Designing a minibinder against a Mycobacteroides Hsp90 activator homologue

Target sequence: MHKQHGRSFTARRLYPCQPQDVWDIITSEEFVLRSWVRSLEGPLTTRAGFSLPVTTAAIPGTAFSGYFDCQFIEVRPGERLRFWLTSISAKPNTFHGTFNLDLRDDQTCLSLTLSGFASKPLTHAPVHHMLEEALEYLTKPLRTSDR

Starting binder sequence: PPPFSYSIEMRTDAEGNLVANVNIIKNGRPIRMEFTLDRDPDDDPEEERRRMLAGLRRLVDRIERQ

Structure prediction before any mutation:
């Protein structure tokens, strides 16, 4: 496994469905726009090497600008999605994200690891904010009830 | 009111990371989450723990209101 740079955190949750079902939802534009992305600068194609600009919430006073180039690094359907978020700024920072999907007792354990945060005091607020954003992402229903 | 209960258990693992297990029962359905935060050697461990707990309490409040 590649070692993560900087600080990281991991959030995980069990879902009562198969890994491919979780995969299809978390890689859909509907789910992504409902959770952590405010806008996409083009179609979402979950393919290794593909990249697109995205807009997210910003964390003021940090390198987490809310404007990123999102590049997919590893795409293993139903198993793992690894991506990089590189800030669009004069001093670019790259954050690493990894979704892992594991089947556990007929449920899917979805894990999100985010890393690349500096350890200085001003960056503590970004880590806690990223925790809150990841928690909200993981608390969203996989499908909306309003269909 | 809809049935809702929760627990948050926090610990430090062997590598010094903060680990939190959040267990929620909402409308009879379990929501089980685990969070791991790498320890910042330049930060006060009690303050880091308090910030993480405060975020987790906000999360629980948000889930209750969903």
């Amino acid at each position: 496994m590649h070692k993560q740079h900087g600080r990281s955190f991991t959030a995980r949750r069990l879902y009562p469905c198969q890994p491919q079902d979780v995969w299809d939802i978390i890689t859909s534009e509907e789910f992504v726009l409902r959770s952590w992305v405010r806008s996409l600068e083009g179609p979402l194609t979950t393919r290794a090497g593909f990249s697109l600009p995205v807009t997210t919430a910003a964390i003021p006073g940090t390198a987490f600008s809310g404007y990123f180039d999102c590049q997919f690094i590893e795409v293993r359907p139903g198993e793992r999605l690894r991506f990089w978020l590189t800030s669009i700024s004069a001093k670019p920072n790259t954050f690493h994200g990894t979704f892992n999907l594991d089947l556990r007792d007929d449920q899917t354990c979805l894990s999100l690891t985010l890393s690349g945060f500096a350890s200085k005091p001003l960056t503590h607020a970004p880590v806690h904010h990223m925790l809150e954003e990841a928690l909200e992402y993981l608390t969203k229903p996989l499908r909306t009830s309003d269909r | 009111p809809p049935p809702f209960s929760y627990s948050i258990e926090m610990r430090t693992d062997a590598e010094g990371n903060l680990v939190a297990n959040v267990n929620i029962i909402k409308n009879g359905r379990p929501i089980r989450m685990e969070f791991t935060l790498d320890r910042d050697p330049d930060d006060d461990p009690e303050e880091e723990r308090r910030r993480m707990l405060a975020g987790l309490r906000r999360l629980v409040d948000r889930i209750e209101r969903q």

The target is an Activator of Hsp90 ATPase homologue 1/2-like C-terminal domain-containing protein from Mycobacteroides. The site combines a strand, Arg7 to Leu14, with a helical face from His124 to Thr139. The 66-residue binder meets it with its third strand, its helix and the loop between them. All structures and binding outcomes here are computed, and none has been tested experimentally. Each step makes one mutation in the working design, the best binder so far.

Step 1. What does p.Arg62Val do in the binder's helix?

Result: It is predicted to weaken binding greatly. Arg62 lies against target Glu136 and forms a salt bridge with it. Valine cannot pair with that charge, and the variant finds no reliable placement.

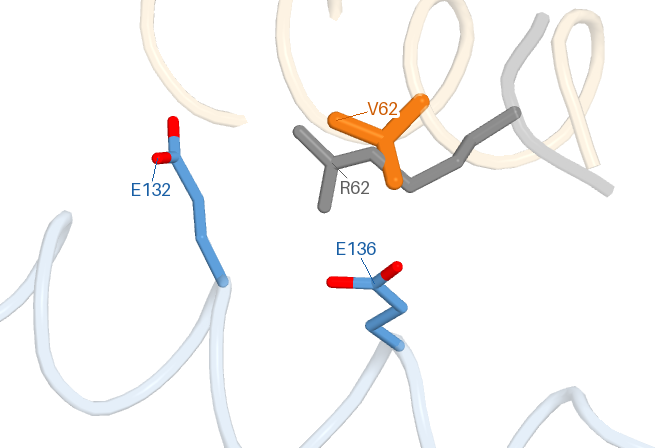
p.Arg62Val near target Glu132 and Glu136, with the old side chain gray, the new one orange and target residues blue. Only one of the repeated predictions is pictured each time, with dashes for its possible hydrogen bonds; the text goes by what most predictions agree on, which may be fewer bonds.

Step 2. How does p.Arg58Trp, one helical turn earlier, fare?

Result: The mutation is computed to be highly unfavorable. Arg58 bridges to target Glu132, and a bulky, neutral ring probably makes a poor substitute. How this variant would dock is uncertain.

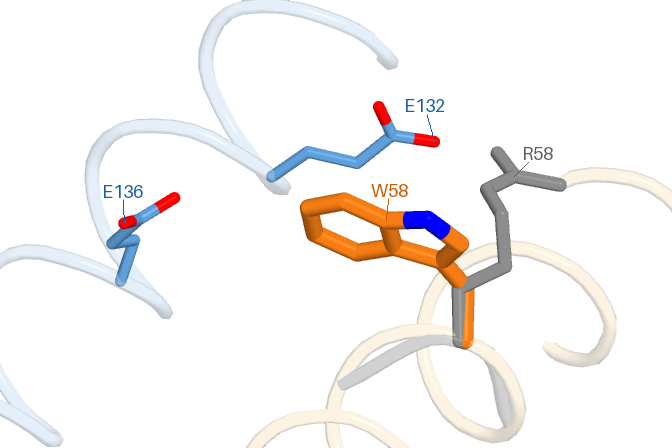
p.Arg58Trp laid onto the earlier pose, beside target Glu132 and Glu136.

Step 3. What follows from p.Thr36Ile in the third strand?

Result: It is predicted to strengthen binding and enters the working design. Both residues make backbone hydrogen bonds with target Thr10, so the contacts do not explain the gain. Isoleucine suits strands and may steady the pairing.

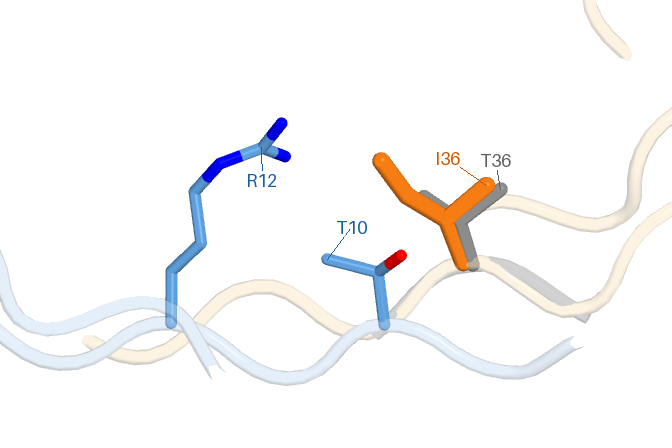
p.Thr36Ile with target Thr10 and Arg12.

Step 4. What is the effect of p.Asp40Tyr in the loop?

Result: Predicted binding is about the same, so Asp40 stays. Tyrosine gives up a salt bridge to target Arg7 but hydrogen-bonds to the backbone of target Gly6 and Arg7. These changes may offset each other.

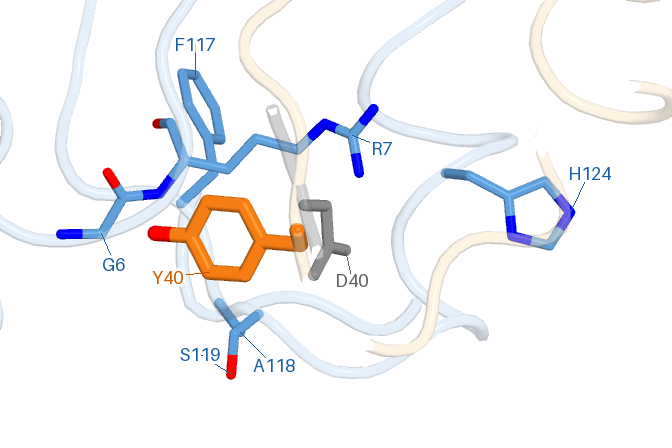
p.Asp40Tyr among target Gly6, Arg7 and Ser119.

Step 5. How does p.Ile31Leu compare in the third strand?

Result: This swap is predicted to weaken binding. Either side chain rests on target Arg13, leaving the cause unclear, although binder Gln66 loses its hydrogen bond to target Thr139. Isoleucine's branch near the backbone may suit the strand better.

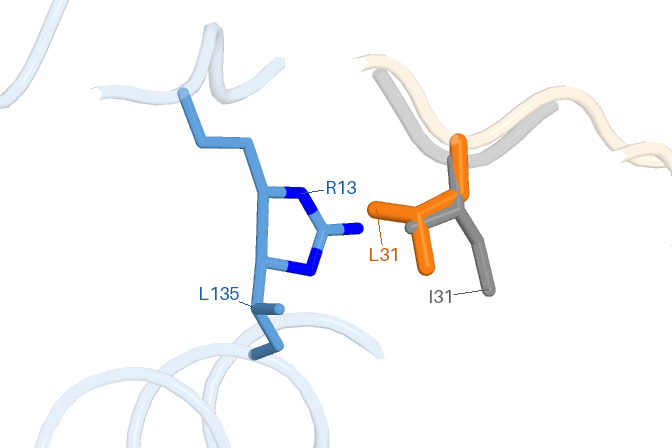
p.Ile31Leu near target Arg13 and Leu135, with the old binder laid onto the new pose.

Step 6. What happens with p.Leu59Glu in the helix?

Result: A large loss of binding is predicted. Leu59 sits against target Leu135, whereas glutamate holds no lasting contact. A charge is probably ill-suited to this nonpolar spot.

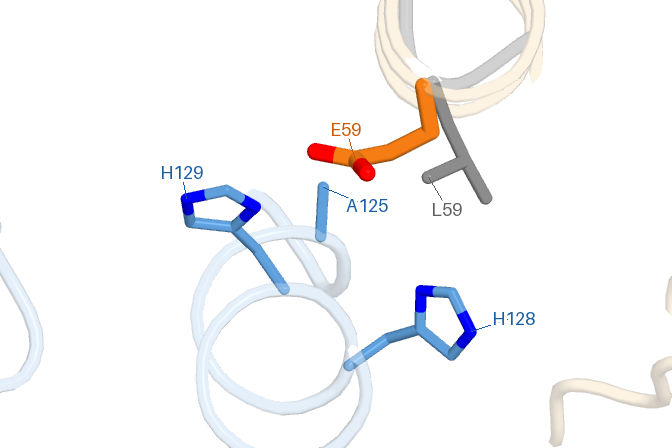
p.Leu59Glu with target Ala125, His128 and His129, the old binder laid onto the new pose.

Step 7. Back at position 58, what does p.Arg58Ala do?

Result: It is computed to be unfavorable. The bridge to target Glu132 disappears and the binder shifts, with alanine only grazing target His129. Since small and large replacements both fall short, arginine's charge probably matters.

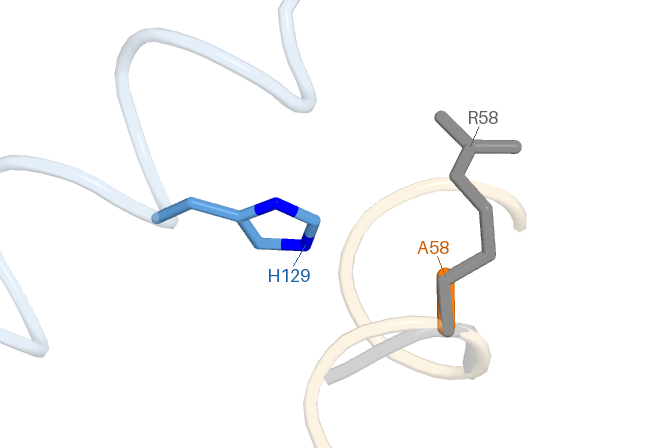
p.Arg58Ala near target His129, with the old binder laid onto the new pose.

Step 8. How does the helix respond to p.Leu56Ile?

Result: The mutation is computed to be roughly neutral and is not kept. In the working design, neither residue consistently touches the target, which may explain the tolerance.

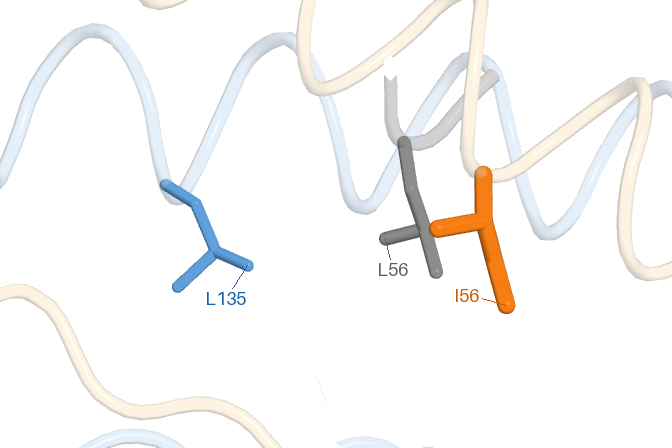
p.Leu56Ile with target Leu135.

Step 9. What comes of p.Leu59Asp in the helix?

Result: It is predicted to weaken binding. Aspartate gives up the contact with target Leu135 and brings a negative charge near target Glu132. As with glutamate, lost nonpolar packing is a likely cause, here with possible repulsion too.

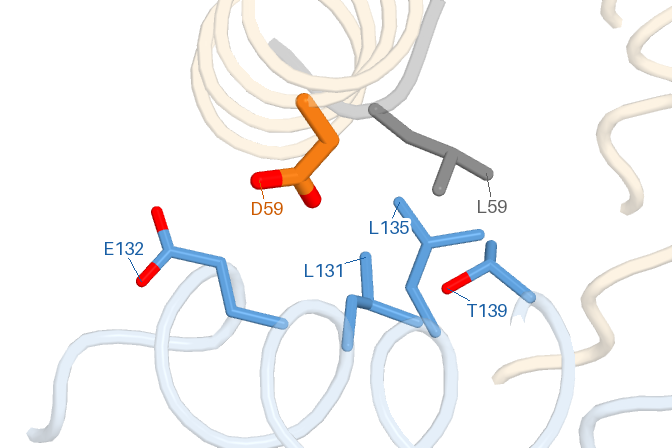
p.Leu59Asp among target Leu131, Glu132, Leu135 and Thr139.

Step 10. And p.Leu59Tyr at the same position?

Result: Tyrosine is computed to be unfavorable as well. Its ring only brushes target Leu135, where leucine makes firm contact. The position seems to need a particular nonpolar shape as well as a lack of charge.

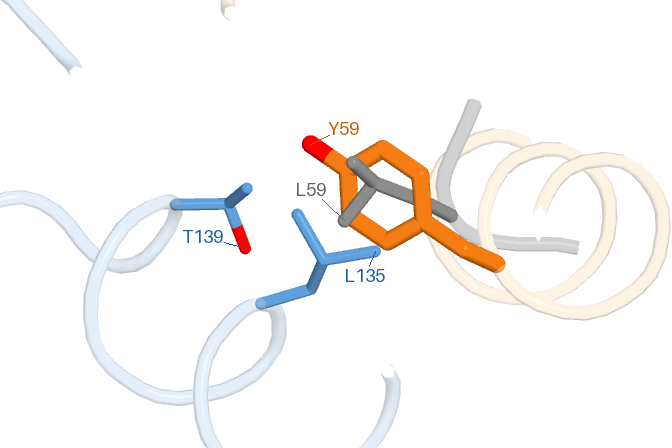
p.Leu59Tyr beside target Leu135 and Thr139.

Step 11. What does p.Glu34Arg do in the third strand?

Result: The reversal is predicted to weaken binding sharply. Glu34 holds target Arg12 through both backbone hydrogen bonding and a salt bridge. Arginine would set like charges side by side, plausibly why no dependable complex emerges.

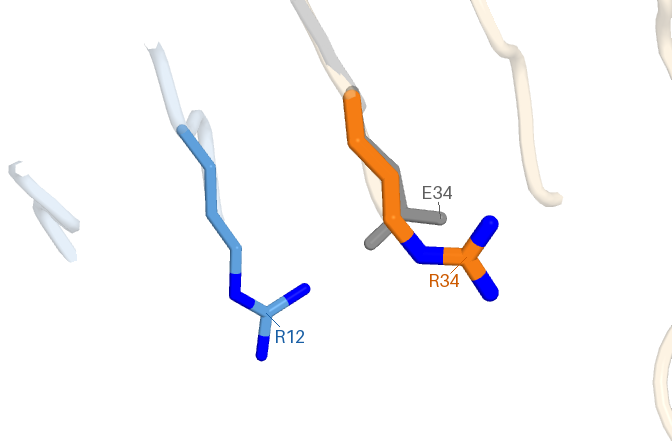
p.Glu34Arg laid onto the earlier pose, next to target Arg12.

Step 12. How does the neighboring p.Phe35Trp fare?

Result: It is computed to be strongly unfavorable. Phe35 nestles against target Phe9, Ala11 and Leu135. Tryptophan reaches target Leu131 but loses Phe9, and may be too large for the space between the target's strand and helix.

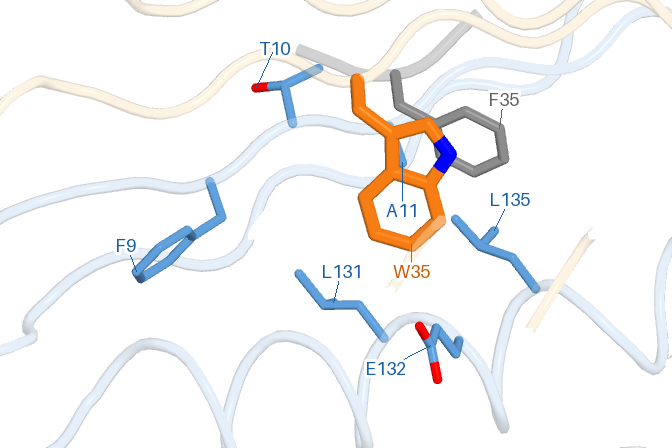
p.Phe35Trp among target Phe9, Ala11, Leu131 and Leu135.

Step 13. What follows from p.Arg62Asp in the helix?

Result: Binding is predicted to weaken. The salt bridge to target Glu136 goes, the binder moves, and its Leu59 leaves target Leu135. Together with valine, this suggests that position 62 benefits from a positive charge.

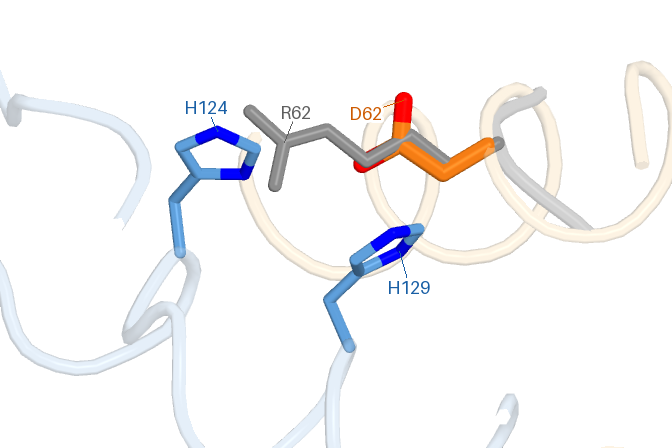
p.Arg62Asp with target His124 and His129, the old binder laid onto the new pose.

Step 14. What is the effect of p.Ile36Trp in the third strand?

Result: It is predicted to weaken binding markedly. Tryptophan keeps the backbone pairing with target Thr10 and even leans on that residue, so its contacts do not account for the loss. A compact, branched side chain may fit better.

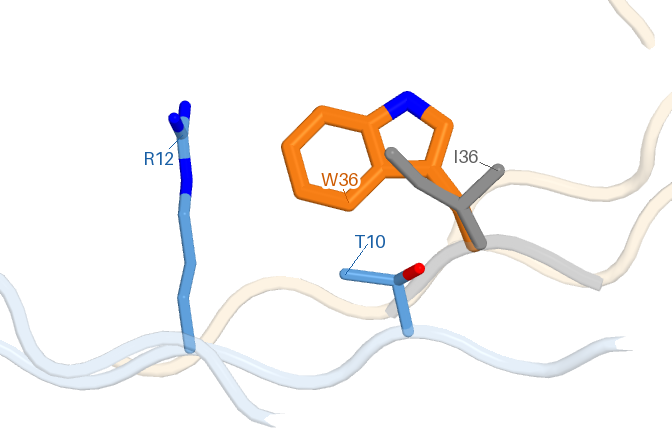
p.Ile36Trp with target Thr10 and Arg12.

Step 15. Returning to position 35, what does p.Phe35Leu do?

Result: The mutation is computed to be favorable and joins Ile36 in the working design. Leucine retains target Phe9 and Ala11 while trading Leu135 for Leu131, and binder Met33 now reaches target Thr139. A smaller nonpolar residue may let the surfaces settle together.

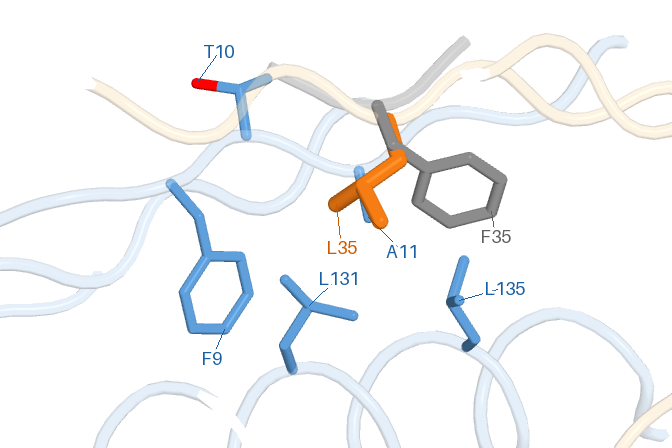
p.Phe35Leu among target Phe9, Ala11, Leu131 and Leu135.

Step 16. How does p.Glu48Val fare in the helix?

Result: It is predicted to weaken binding severely. Glu48 forms a salt bridge with target Arg7 and a hydrogen bond with target His128. Valine makes neither and touches target Leu122 in a shifted pose, suggesting that glutamate helps position the binder.

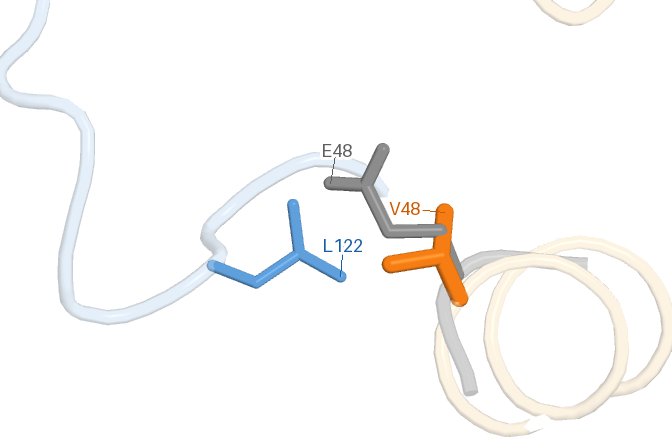
p.Glu48Val near target Leu122, with the old binder laid onto the new pose.

Step 17. What happens with p.Leu35Pro in the third strand?

Result: Proline is computed to be very unfavorable. Leu35 contacts target Phe9, Ala11 and Leu131, but the variant has no trustworthy bound arrangement. Proline lacks a backbone NH and probably distorts the pairing strand.

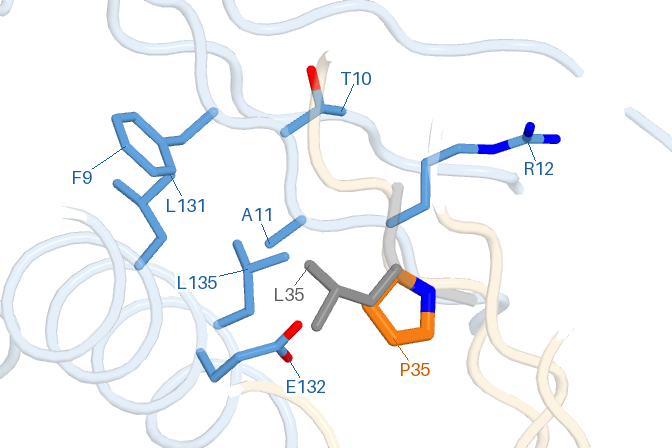
p.Leu35Pro with target Phe9, Ala11, Leu131 and Leu135.

Step 18. What does p.Met52Phe do in the helix?

Result: A steep drop in binding is predicted. Met52 only skims target Leu131, and phenylalanine keeps no stable contact. So small a contact change explains little, though the rigid ring may crowd its neighbors.

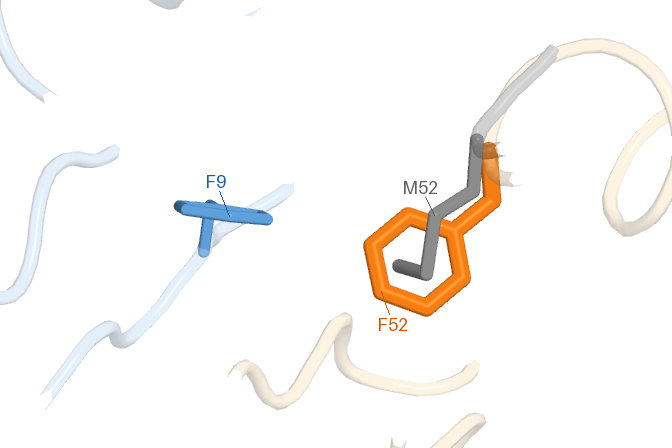
p.Met52Phe with target Phe9, the old binder laid onto the new pose.

Step 19. And p.Met52Val at the same position?

Result: It is predicted to strengthen binding and is kept. Valine itself just brushes target His128, but binder Leu37 gains contact with target Phe9, and binder Glu48 now packs against His128. The benefit may be indirect, with less bulk letting neighbors approach.

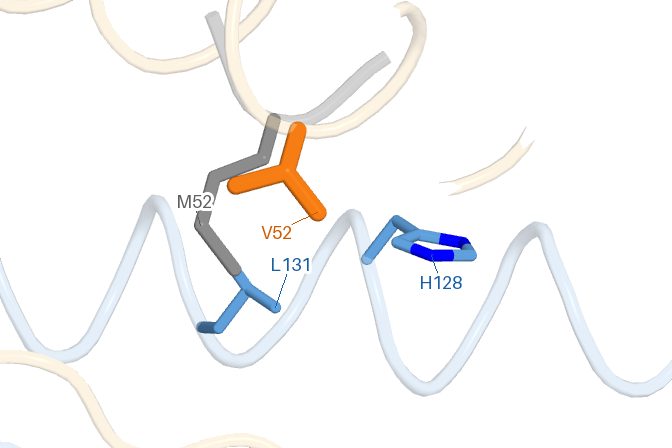
p.Met52Val near target His128 and Leu131.

The best design overall carries p.Phe35Leu, p.Thr36Ile and p.Met52Val. It has a confidently modelled interface and is predicted to bind much more strongly than the starting binder.

Final binder sequence: PPPFSYSIEMRTDAEGNLVANVNIIKNGRPIRMELILDRDPDDDPEEERRRVLAGLRRLVDRIERQ

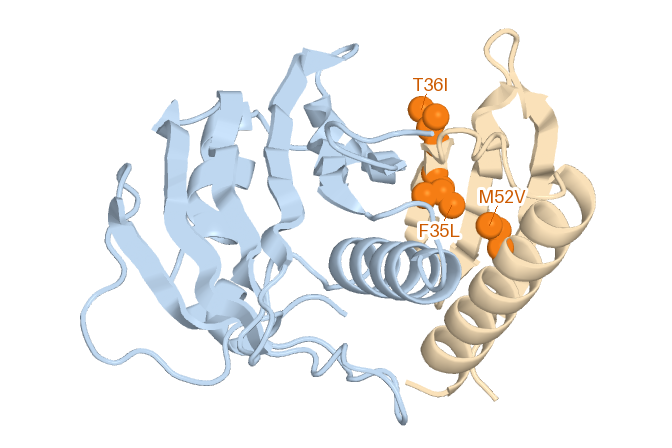
The final complex, with the target pale blue, the binder pale orange and side chains that differ from the start as orange spheres.

The predictions favor a binder strand that pairs with the target backbone at Ser8, Thr10 and Arg12, through binder Asp38, Ile36 and Glu34. Isoleucine is the preferred side chain of those tried at positions 31 and 36. Binder Met33, Leu35, Leu37 and Leu59 cover the nonpolar patch around target Phe9, Leu131 and Leu135. Leucine does best at 35 and 59, and a small valine at 52, although 33 and 37 were not varied.

Around that patch, the predictions favor complementary charges: binder Glu34 for target Arg12, Glu48 for target Arg7 and His128, Arg58 for target Glu132, and Arg62 for target Glu136. Binder positions 40 and 56 tolerate the substitutions tried. The changes to avoid are removing or reversing those four charges, adding tryptophan at 35 or 36 or phenylalanine at 52, putting an acid or tyrosine at 59, and placing proline in the pairing strand.